# A minibinder against a NucA/NucB deoxyribonuclease domain

The target was a NucA/NucB deoxyribonuclease domain-containing protein from Pseudomonadota.

Target sequence: MSKAEDQAKARDEAGTDTCTTGNCPCHGVAVISKSRYPESAQHILDAQAAGQPSILTIDRPNAPLRRAAATGRFPREPGMQPDEYPPAMFLEGGAGASVRNITAGDNMGAGASMGNQLRKYRDGCKATIIVGP

Starting binder: DDDDDDEGFSPLEKKLIRALKKAMREFLKNPDDPKALLKAARKAKKMIPLASFSRVAIRATNKVAGDDEKESELIQKVVVEVLKEP

Co-folded model of the target and the binder:
Amino acid sequence: MSKAEDQAKARDEAGTDTCTTGNCPCHGVAVISKSRYPESAQHILDAQAAGQPSILTIDRPNAPLRRAAATGRFPREPGMQPDEYPPAMFLEGGAGASVRNITAGDNMGAGASMGNQLRKYRDGCKATIIVGP
Amino acid sequence: DDDDDDEGFSPLEKKLIRALKKAMREFLKNPDDPKALLKAARKAKKMIPLASFSRVAIRATNKVAGDDEKESELIQKVVVEVLKEP
């Protein structure tokens, strides 16, 4: 059995347990539903295909700065919100992120879904972002 | 407070990180008066591209506030307003 499969399982189970020993890196997975959040999910697919990373590093305290850098001057449209990939809660987000307007409901729902799935992981942990059904 | 291990920053960016850290520390001593931090952040923003400024500001914030959520929030409220300016 491959080492990568073993490490993936360990990371998923560590996501239900905190990684508290020394500088042990933790690694979560967030699955964004294409059927529930089609616009957010499509943006993730497009951004990843264009070269944005799928393995990200959680850094919640600086999300406001990164969001402002990515979208602070981005045009607003009624009923829409600027969606970022990588999202502002990750080190890889910010001024270099992919940005597009999507419907507000899709954006807020996907953001809440991702945040909830990753809530157990502390800042500094890795997260793999996957589009699923 | 040695951050030379950040090889992703230019000499100018390193100077700006140091200047911002100083302004952030002074701001935290009297958070009701953001004027010095606003001035330092606006100057830094004009001197480098926006993407570089955001990286510089984040680095300085992390160095000053560390894990202190209250200090980080205070600093970020000021810097976010600078990032939103034209």
């Amino acid at each position: 059995m491959s080492k990568a499969e073993d490490q993936a399982k360990a990371r998923d189970e560590a996501g239900t347990d905190t990684c508290t020993t020394g500088n042990c890196p933790c690694h979560g997975v967030a699955v964004i539903s294409k059927s529930r959040y089609p616009e957010s999910a499509q943006h993730i697919l497009d951004a990843q295909a264009a070269g944005q990373p799928s393995i990200l590093t959680i850094d919640r305290p600086n999300a406001p700065l990164r969001r402002a850098a990515a979208t602070g001057r981005f045009p607003r449209e009624p009923g829409m919100q600027p969606d970022e990939y990588p999202p502002a809660m990750f080190l890889e987000g910010g001024a270099g992120a992919s940005v597009r307007n999507i419907t507000a409901g899709d954006n807020m729902g996907a953001g809440a879904s991702m945040g909830n799935q990753l809530r157990k992981y502390r800042d500094g942990c890795k997260a793999t972002i996957i589009v699923g059904p | 407070d040695d951050d030379d291990d950040d090889e992703g920053f230019s000499p100018l960016e390193k100077k700006l990180i140091r200047a911002l850290k100083k302004a952030m520390r002074e701001f935290l001593k009297n958070p009701d008066d953001p004027k010095a931090l606003l001035k330092a952040a606006r100057k830094a923003k004009k001197m480098i591209p926006l993407a570089s400024f955001s990286r510089v500001a984040i680095r300085a914030t992390n160095k000053v506030a560390g894990d202190d959520e209250k200090e980080s929030e205070l600093i970020q409220k000021v810097v976010v307003e600078v990032l939103k300016e034209p």

All structures and binding outcomes here were computed predictions, not experimental measurements.

## Mutant 1: Lys46Arg and Val79Met

In the starting binder, Lys46 in helix 3 had no lasting target contact, while Val79 in helix 5 rested against target Leu65. Swapping both was predicted to improve binding. Arg46 made no lasting contact either, and Met79 only grazed target Leu65, so the contacts did not explain the gain. This mutant became the incumbent, the design that each later mutant was built from and compared with until a better one replaced it.

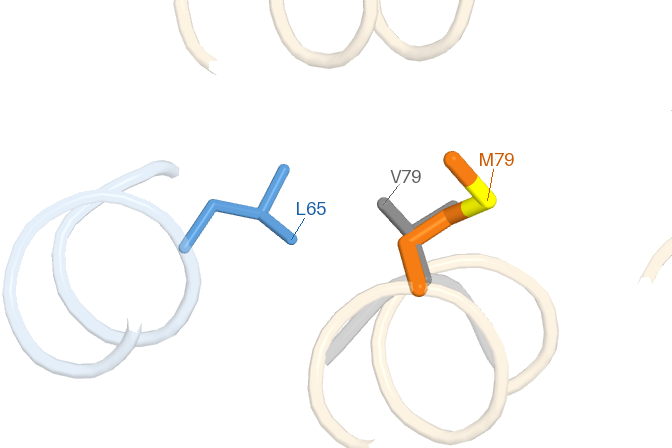
Val79Met beside target Leu65, with the old side chain gray, the new one orange and target residues blue. Each close-up shows one of several predicted models, with close polar atoms joined by dashes; some don't hold up in repeat predictions, and the text doesn't count them.

## Mutant 2: Leu50Asp

Binder Leu50, in helix 4, lightly touched target Ala69. The predicted effect of aspartate was negative. Asp50 formed a salt bridge with target Arg73, and binder Glu85 gained a backbone hydrogen bond to that arginine, but binder Leu83 lost its packing against target Ala69. The new polar contacts may have been worth less than the nonpolar packing they cost.

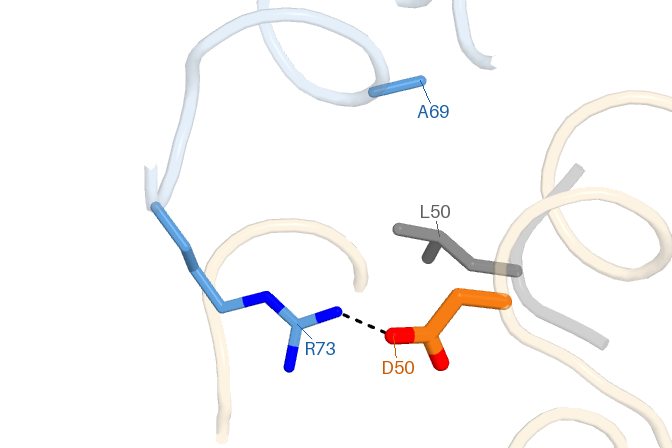
Leu50Asp with target Ala69 and Arg73.

## Mutant 3: Met47Lys and Asn62Asp

Binder Met47, in helix 3, had no persistent target contact; binder Asn62, in helix 4, hydrogen-bonded to the target's own Asn62. Together the swaps were predicted to be neutral, and neither was kept. Lys47 formed no persistent contact, and Asp62 preserved the bond, probably because aspartate resembles asparagine in shape and also accepts hydrogen bonds.

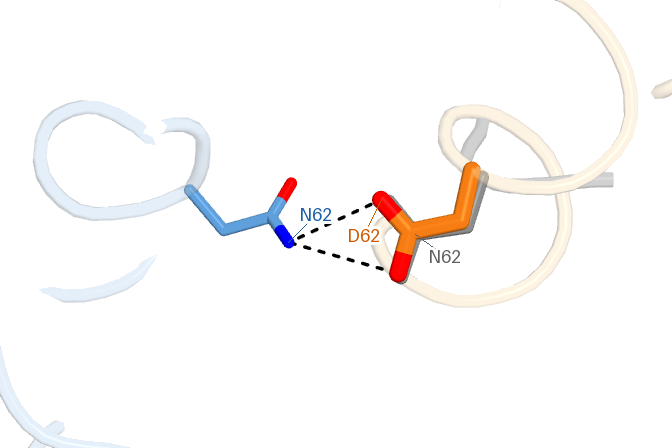
Binder Asn62Asp with target Asn62.

## Mutant 4: Glu85Asp

Glu85, in the binder's C-terminal loop, brushed target Arg73. Shortening it by one carbon was computed to be unfavorable. Asp85 kept the negative charge and made a backbone hydrogen bond to target Arg73, so the contacts offered no clear reason for the loss.

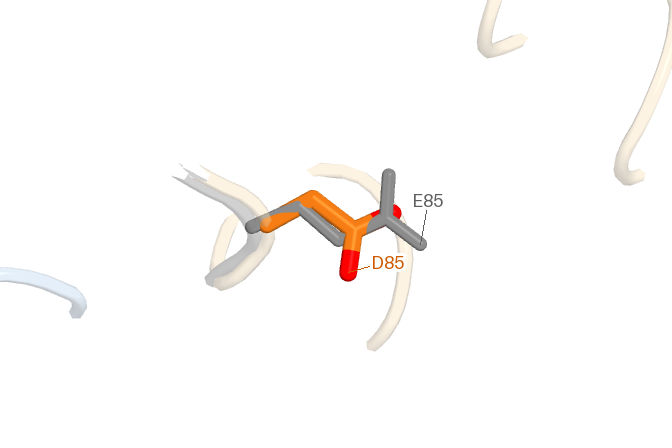
Glu85Asp, with no target residue near enough to be drawn.

## Mutant 5: Ser54Tyr and Leu83Ala

Binder Ser54, in helix 4, skimmed target Ala69 and Ala95, while Leu83, in helix 5, lay against target Leu65, Ala68 and Ala69. The pair was predicted to impair binding severely, and no reliable complex emerged. Alanine may have left a hollow against the target's nonpolar helix, or tyrosine may have crowded it; the two effects could not be separated.

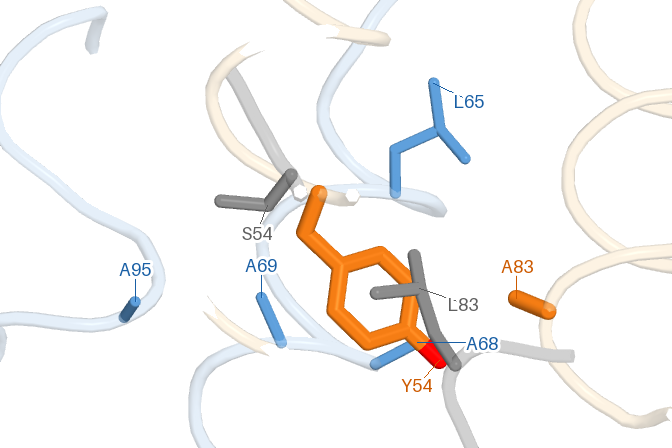
Leu83Ala and Ser54Tyr with target Leu65, Ala68, Ala69 and Ala95.

## Mutant 6: Ala51Leu, Gln76Gly and Glu85Arg

Binder Gln76, in helix 5, hydrogen-bonded to the backbone of target Pro61 and packed against target Pro64 and Leu65. Binder Ala51, in helix 4, and Glu85 grazed target Ala95 and Arg73, respectively. These swaps were predicted to be highly deleterious, leaving the binder's placement uncertain. Glycine removed a bonding side chain and tends to weaken helices, while Arg85 might have repelled target Arg73.

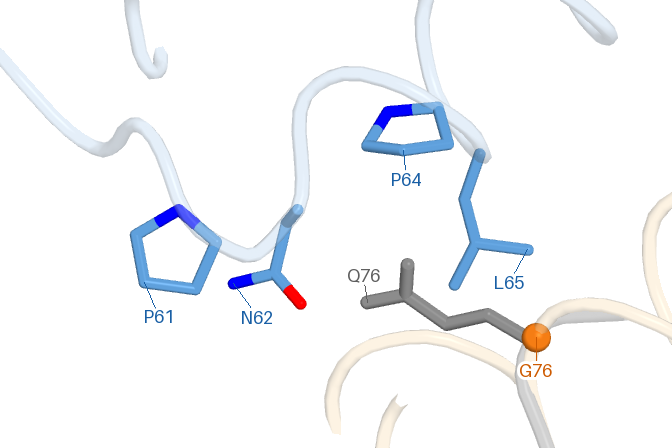
Gln76Gly, overlaid on the earlier pose, with target Pro61, Asn62, Pro64 and Leu65.

## Mutant 7: Ile58Arg, Asn62Phe and Val80Ala

In binder helix 4, Ile58 leaned on target Asn62 and Leu65, and Asn62 bonded to its target namesake. In helix 5, Val80 covered target Pro64, Leu65 and Ala68. The predicted effect of replacing all three was strongly negative, with no dependable binding arrangement. Charge on a nonpolar patch, a lost hydrogen bond and reduced packing could each have contributed.

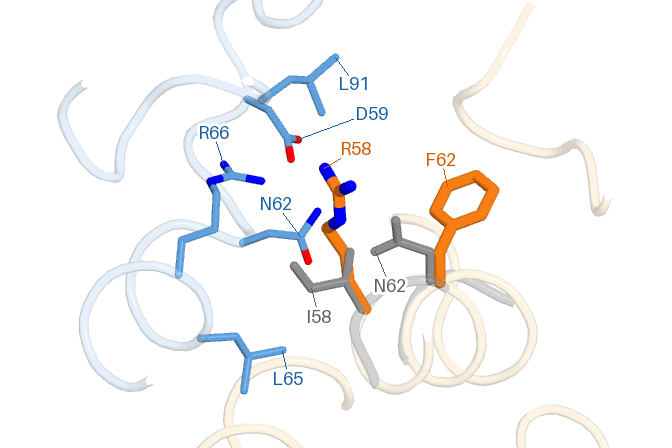
Ile58Arg and Asn62Phe, overlaid on the earlier pose, with target residues including Asn62, Leu65 and Arg66.

## Mutant 8: Gln76Ser, Lys84Arg and Glu85Gly

Besides binder Gln76, bonded to target Pro61, this mutant changed Lys84 in helix 5, which skirted target Ala68, Gly72 and Arg73, and the neighboring Glu85. It was computed to be very unfavorable and could not be placed with confidence. Serine was perhaps too short to replace glutamine, although the other swaps might have mattered as much.

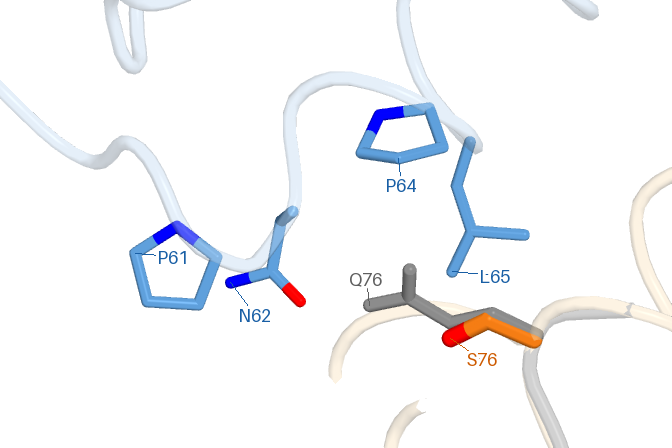
Gln76Ser, overlaid on the earlier pose, with target Pro61, Asn62, Pro64 and Leu65.

## Mutant 9: Ile58Val and Pro86Tyr

Binder Ile58 packed against target Asn62 and Leu65, and the terminal Pro86 just reached target Arg73. The combination was predicted to be very harmful, and gave no trustworthy complex. Valine offered one carbon less for packing and tyrosine removed proline's backbone constraint; either might have been responsible.

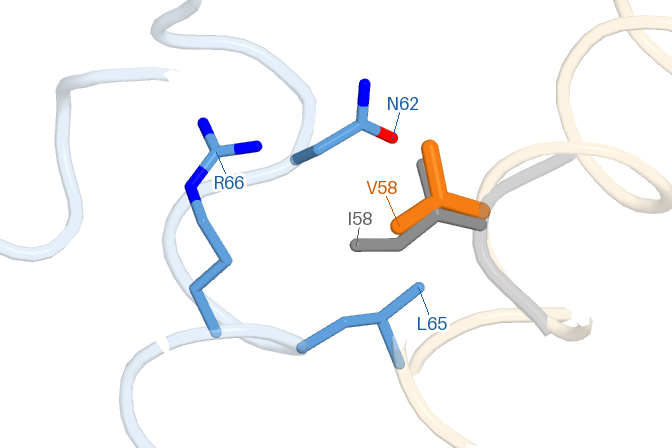
Ile58Val, overlaid on the earlier pose, with target Asn62, Leu65 and Arg66.

## Mutant 10: Pro86Ile

Here binder Pro86, with its faint contact to target Arg73, was replaced alone. Isoleucine was predicted to impair binding greatly, and the pose became unreliable. So small a contact hardly explained this, though proline's ring may have helped shape the chain end. The result also suggested that Ile58Val need not have caused the loss in mutant 9.

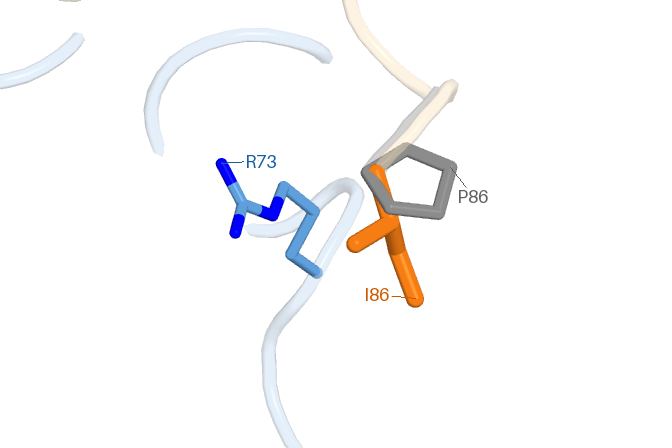
Pro86Ile, overlaid on the earlier pose, with target Arg73.

## Mutant 11: Glu85Asn

Binder Glu85, at the fringe of target Arg73, became a shorter, uncharged amide. The predicted effect was strongly negative, with no convincing placement. Since aspartate had cost less, negative charge near the arginine may have mattered. Mutants 6 and 8 had also lost that charge, which further weakened any case for blaming their Gln76 swaps alone.

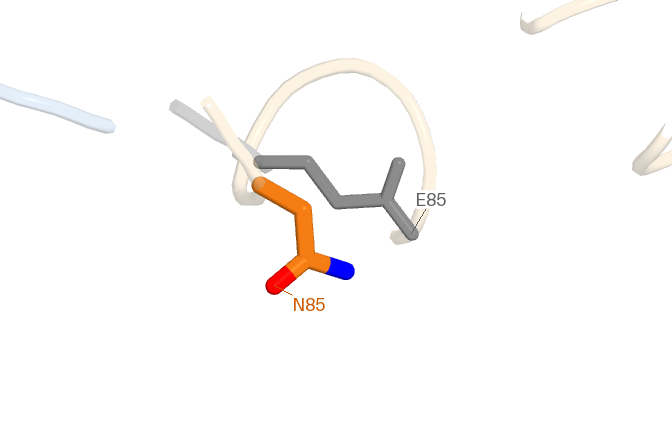
Glu85Asn, overlaid on the earlier pose, with no target residue within drawing range.

## Mutant 12: Ala51Glu and Thr61Val

In binder helix 4, Ala51 grazed target Ala95 and Thr61 grazed target Leu65. The two swaps were predicted to be deleterious. Glu51 packed against target Ala95, while Val61 lightly touched target Asn62 and Leu65. A carboxylate beside a nonpolar residue may have shed water without gaining a partner, but neither swap was tested alone.

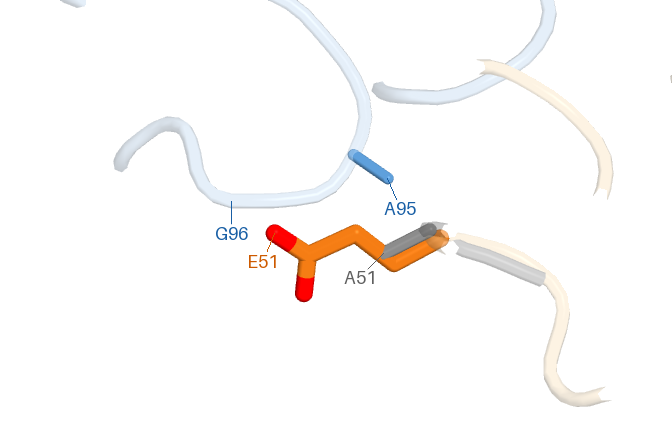
Ala51Glu with target Ala95 and Gly96.

## Mutant 13: Ala51Leu and Leu83Gly

Binder Ala51 sat at the edge of target Ala95, and Leu83 spanned target Leu65, Ala68 and Ala69. This pair was computed to be highly unfavorable, and no credible complex formed. As in mutant 5, stripping Leu83 was a plausible cause, although Leu51 had also appeared in mutant 6 and could not be cleared.

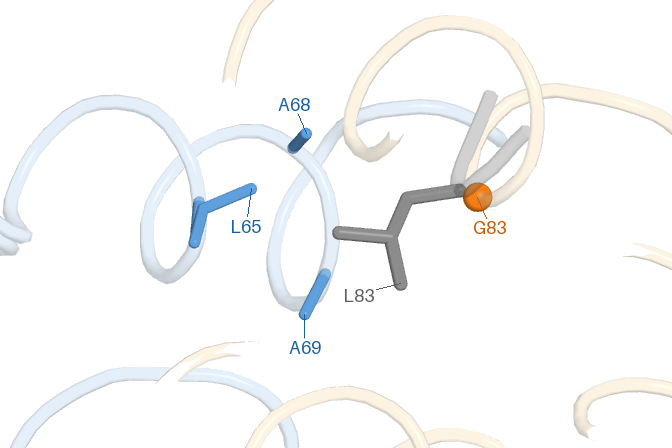
Leu83Gly, overlaid on the earlier pose, with target Leu65, Ala68 and Ala69.

## Mutant 14: Leu50Ile and Val80Trp

Binder Leu50 brushed target Ala69, while Val80 fitted against target Pro64, Leu65 and Ala68. The swaps were predicted to be severely harmful, leaving the pose unresolved. Tryptophan was possibly too large for the space between the two helices, though isoleucine's contribution remained unknown.

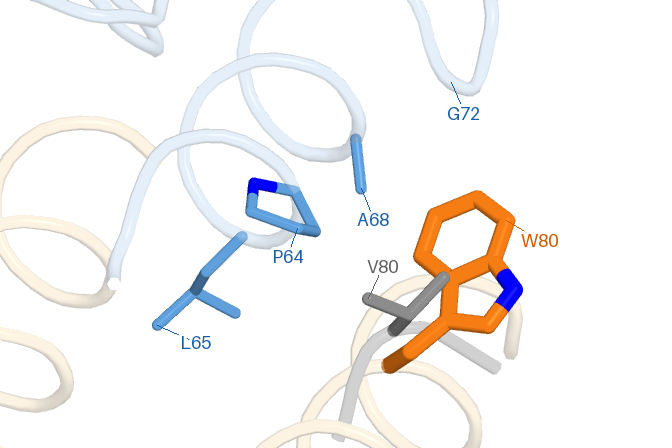
Val80Trp with target Pro64, Leu65, Ala68 and Gly72.

## Mutant 15: Ala51His, Gln76Arg and Pro86Arg

Binder Gln76 bonded to target Pro61, whereas Ala51 and Pro86 made only glancing contacts with target Ala95 and Arg73. Replacing them was predicted to impair binding sharply, without a reliable pose. Arginine might have fitted poorly in glutamine's place, but losing Pro86 alone had already produced a large predicted loss.

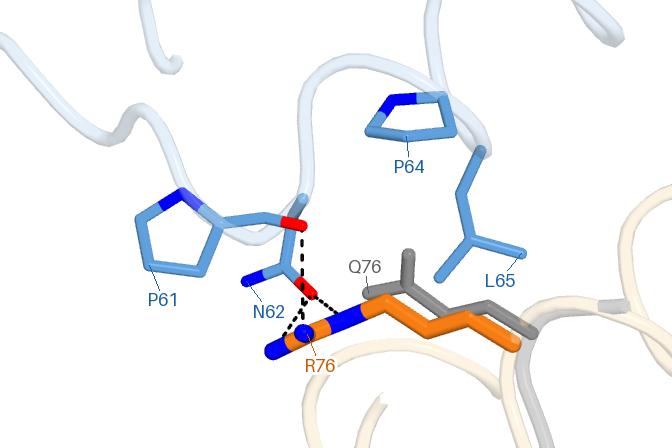
Gln76Arg with target Pro61, Asn62, Pro64 and Leu65.

## Mutant 16: Thr61Val, Ser72Arg and Met79Val

Binder Thr61 and Met79 each grazed target Leu65, and Ser72, in helix 5, had no lasting target contact. These swaps were predicted to be strongly beneficial, and the mutant became the incumbent.

Arg72 packed against target Pro61 and hydrogen-bonded to target Asn62, which also gained a bond from binder Gln76. The restored Val79 packed against target Leu65 again, while Val61 stayed peripheral, as in mutant 12. Arginine's long chain and hydrogen-bonding tip probably suited this target loop, but no swap's share was isolated.

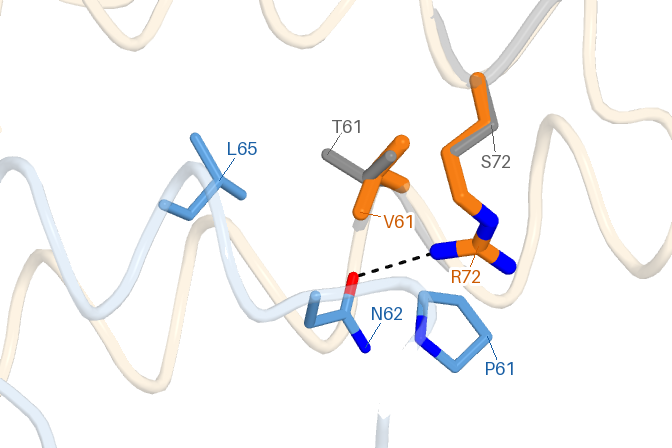
Ser72Arg and Thr61Val with target Pro61, Asn62 and Leu65, the old binder overlaid on the new pose.

## Mutant 17: Arg72Tyr and Gln76Met

Binder Arg72 and Gln76 both engaged target Pro61 and Asn62. The predicted effect of exchanging them was strongly negative, and the binder adopted a different pose. Tyr72 bonded to the backbone of target Ala68 and packed against that residue, Gly72 and Arg73; Met76 lay on target Leu65, Ala68 and Ala69. Losing the hydrogen bonds to the target's Pro61–Asn62 loop likely let the binder shift, and the new contacts apparently did not compensate.

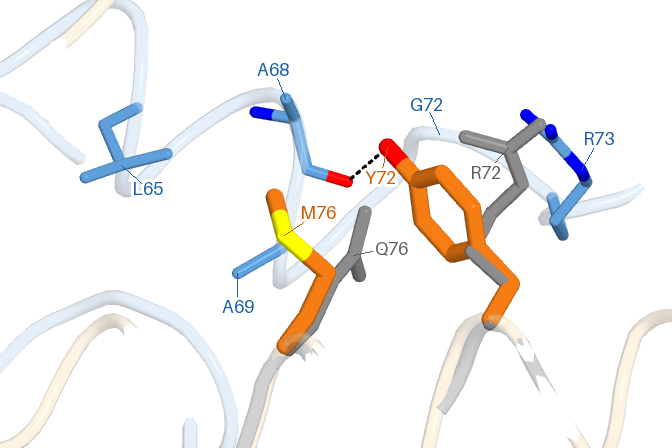
Gln76Met and Arg72Tyr with target Leu65, Ala68, Ala69, Gly72 and Arg73, the old binder overlaid on the new pose.

## Mutant 18: Ser54Leu

Binder Ser54 only skimmed target Ala69 in the incumbent. Leucine was predicted to be helpful and was kept. It packed against target Leu65, Arg66, Ala69 and Gly94, probably filling nonpolar space that serine had left open. The tyrosine in mutant 5 may have been too bulky, or simply undermined by Leu83Ala.

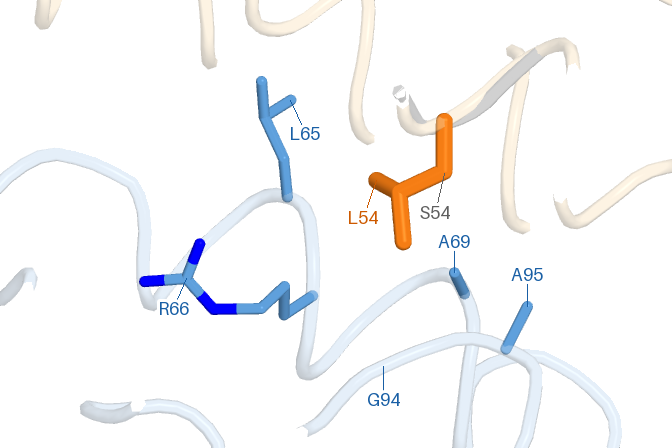
Ser54Leu with target Leu65, Arg66, Ala69, Gly94 and Ala95.

## What the predictions favored

Mutant 18 was the best design overall, with a confidently modelled interface and far better predicted binding than the start. It carried Lys46Arg, Ser54Leu, Thr61Val and Ser72Arg, with position 79 back to valine.

Final binder: DDDDDDEGFSPLEKKLIRALKKAMREFLKNPDDPKALLKAARKAKRMIPLASFLRVAIRAVNKVAGDDEKERELIQKVVVEVLKEP

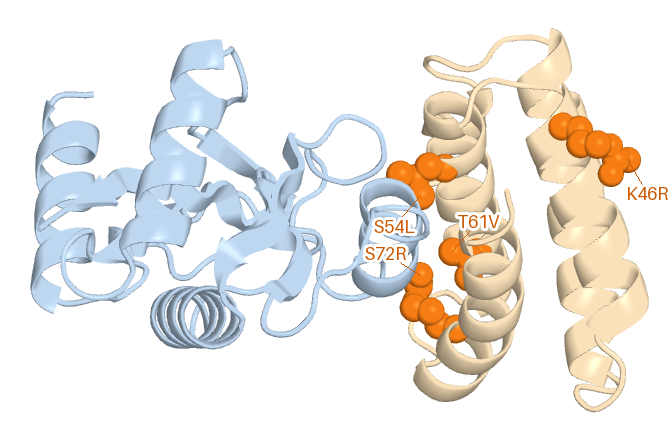
The final complex, with the target pale blue, the binder pale orange and side chains differing from the start as orange spheres.

The predictions favored medium-sized aliphatic side chains around target Leu65 and its helix, supplied by binder Leu54, Ile58, Val79, Val80 and Leu83. At the edges, binder Leu50 packed against target Ala95, and Lys84 against target Gly72. The target's Pro61–Asn62 loop suited hydrogen-bonding partners: long Arg72 and Gln76, along with binder Asn62, where aspartate appeared tolerated.

The predictions also favored keeping binder Glu85 and Pro86, despite their faint contacts, and avoiding aspartate at 50 even though it made a salt bridge. Shrinking Leu83, greatly resizing Val80, and replacing Ile58, Gln76 or Ala51 all accompanied predicted losses, but only in combination with other swaps, so those warnings were less certain.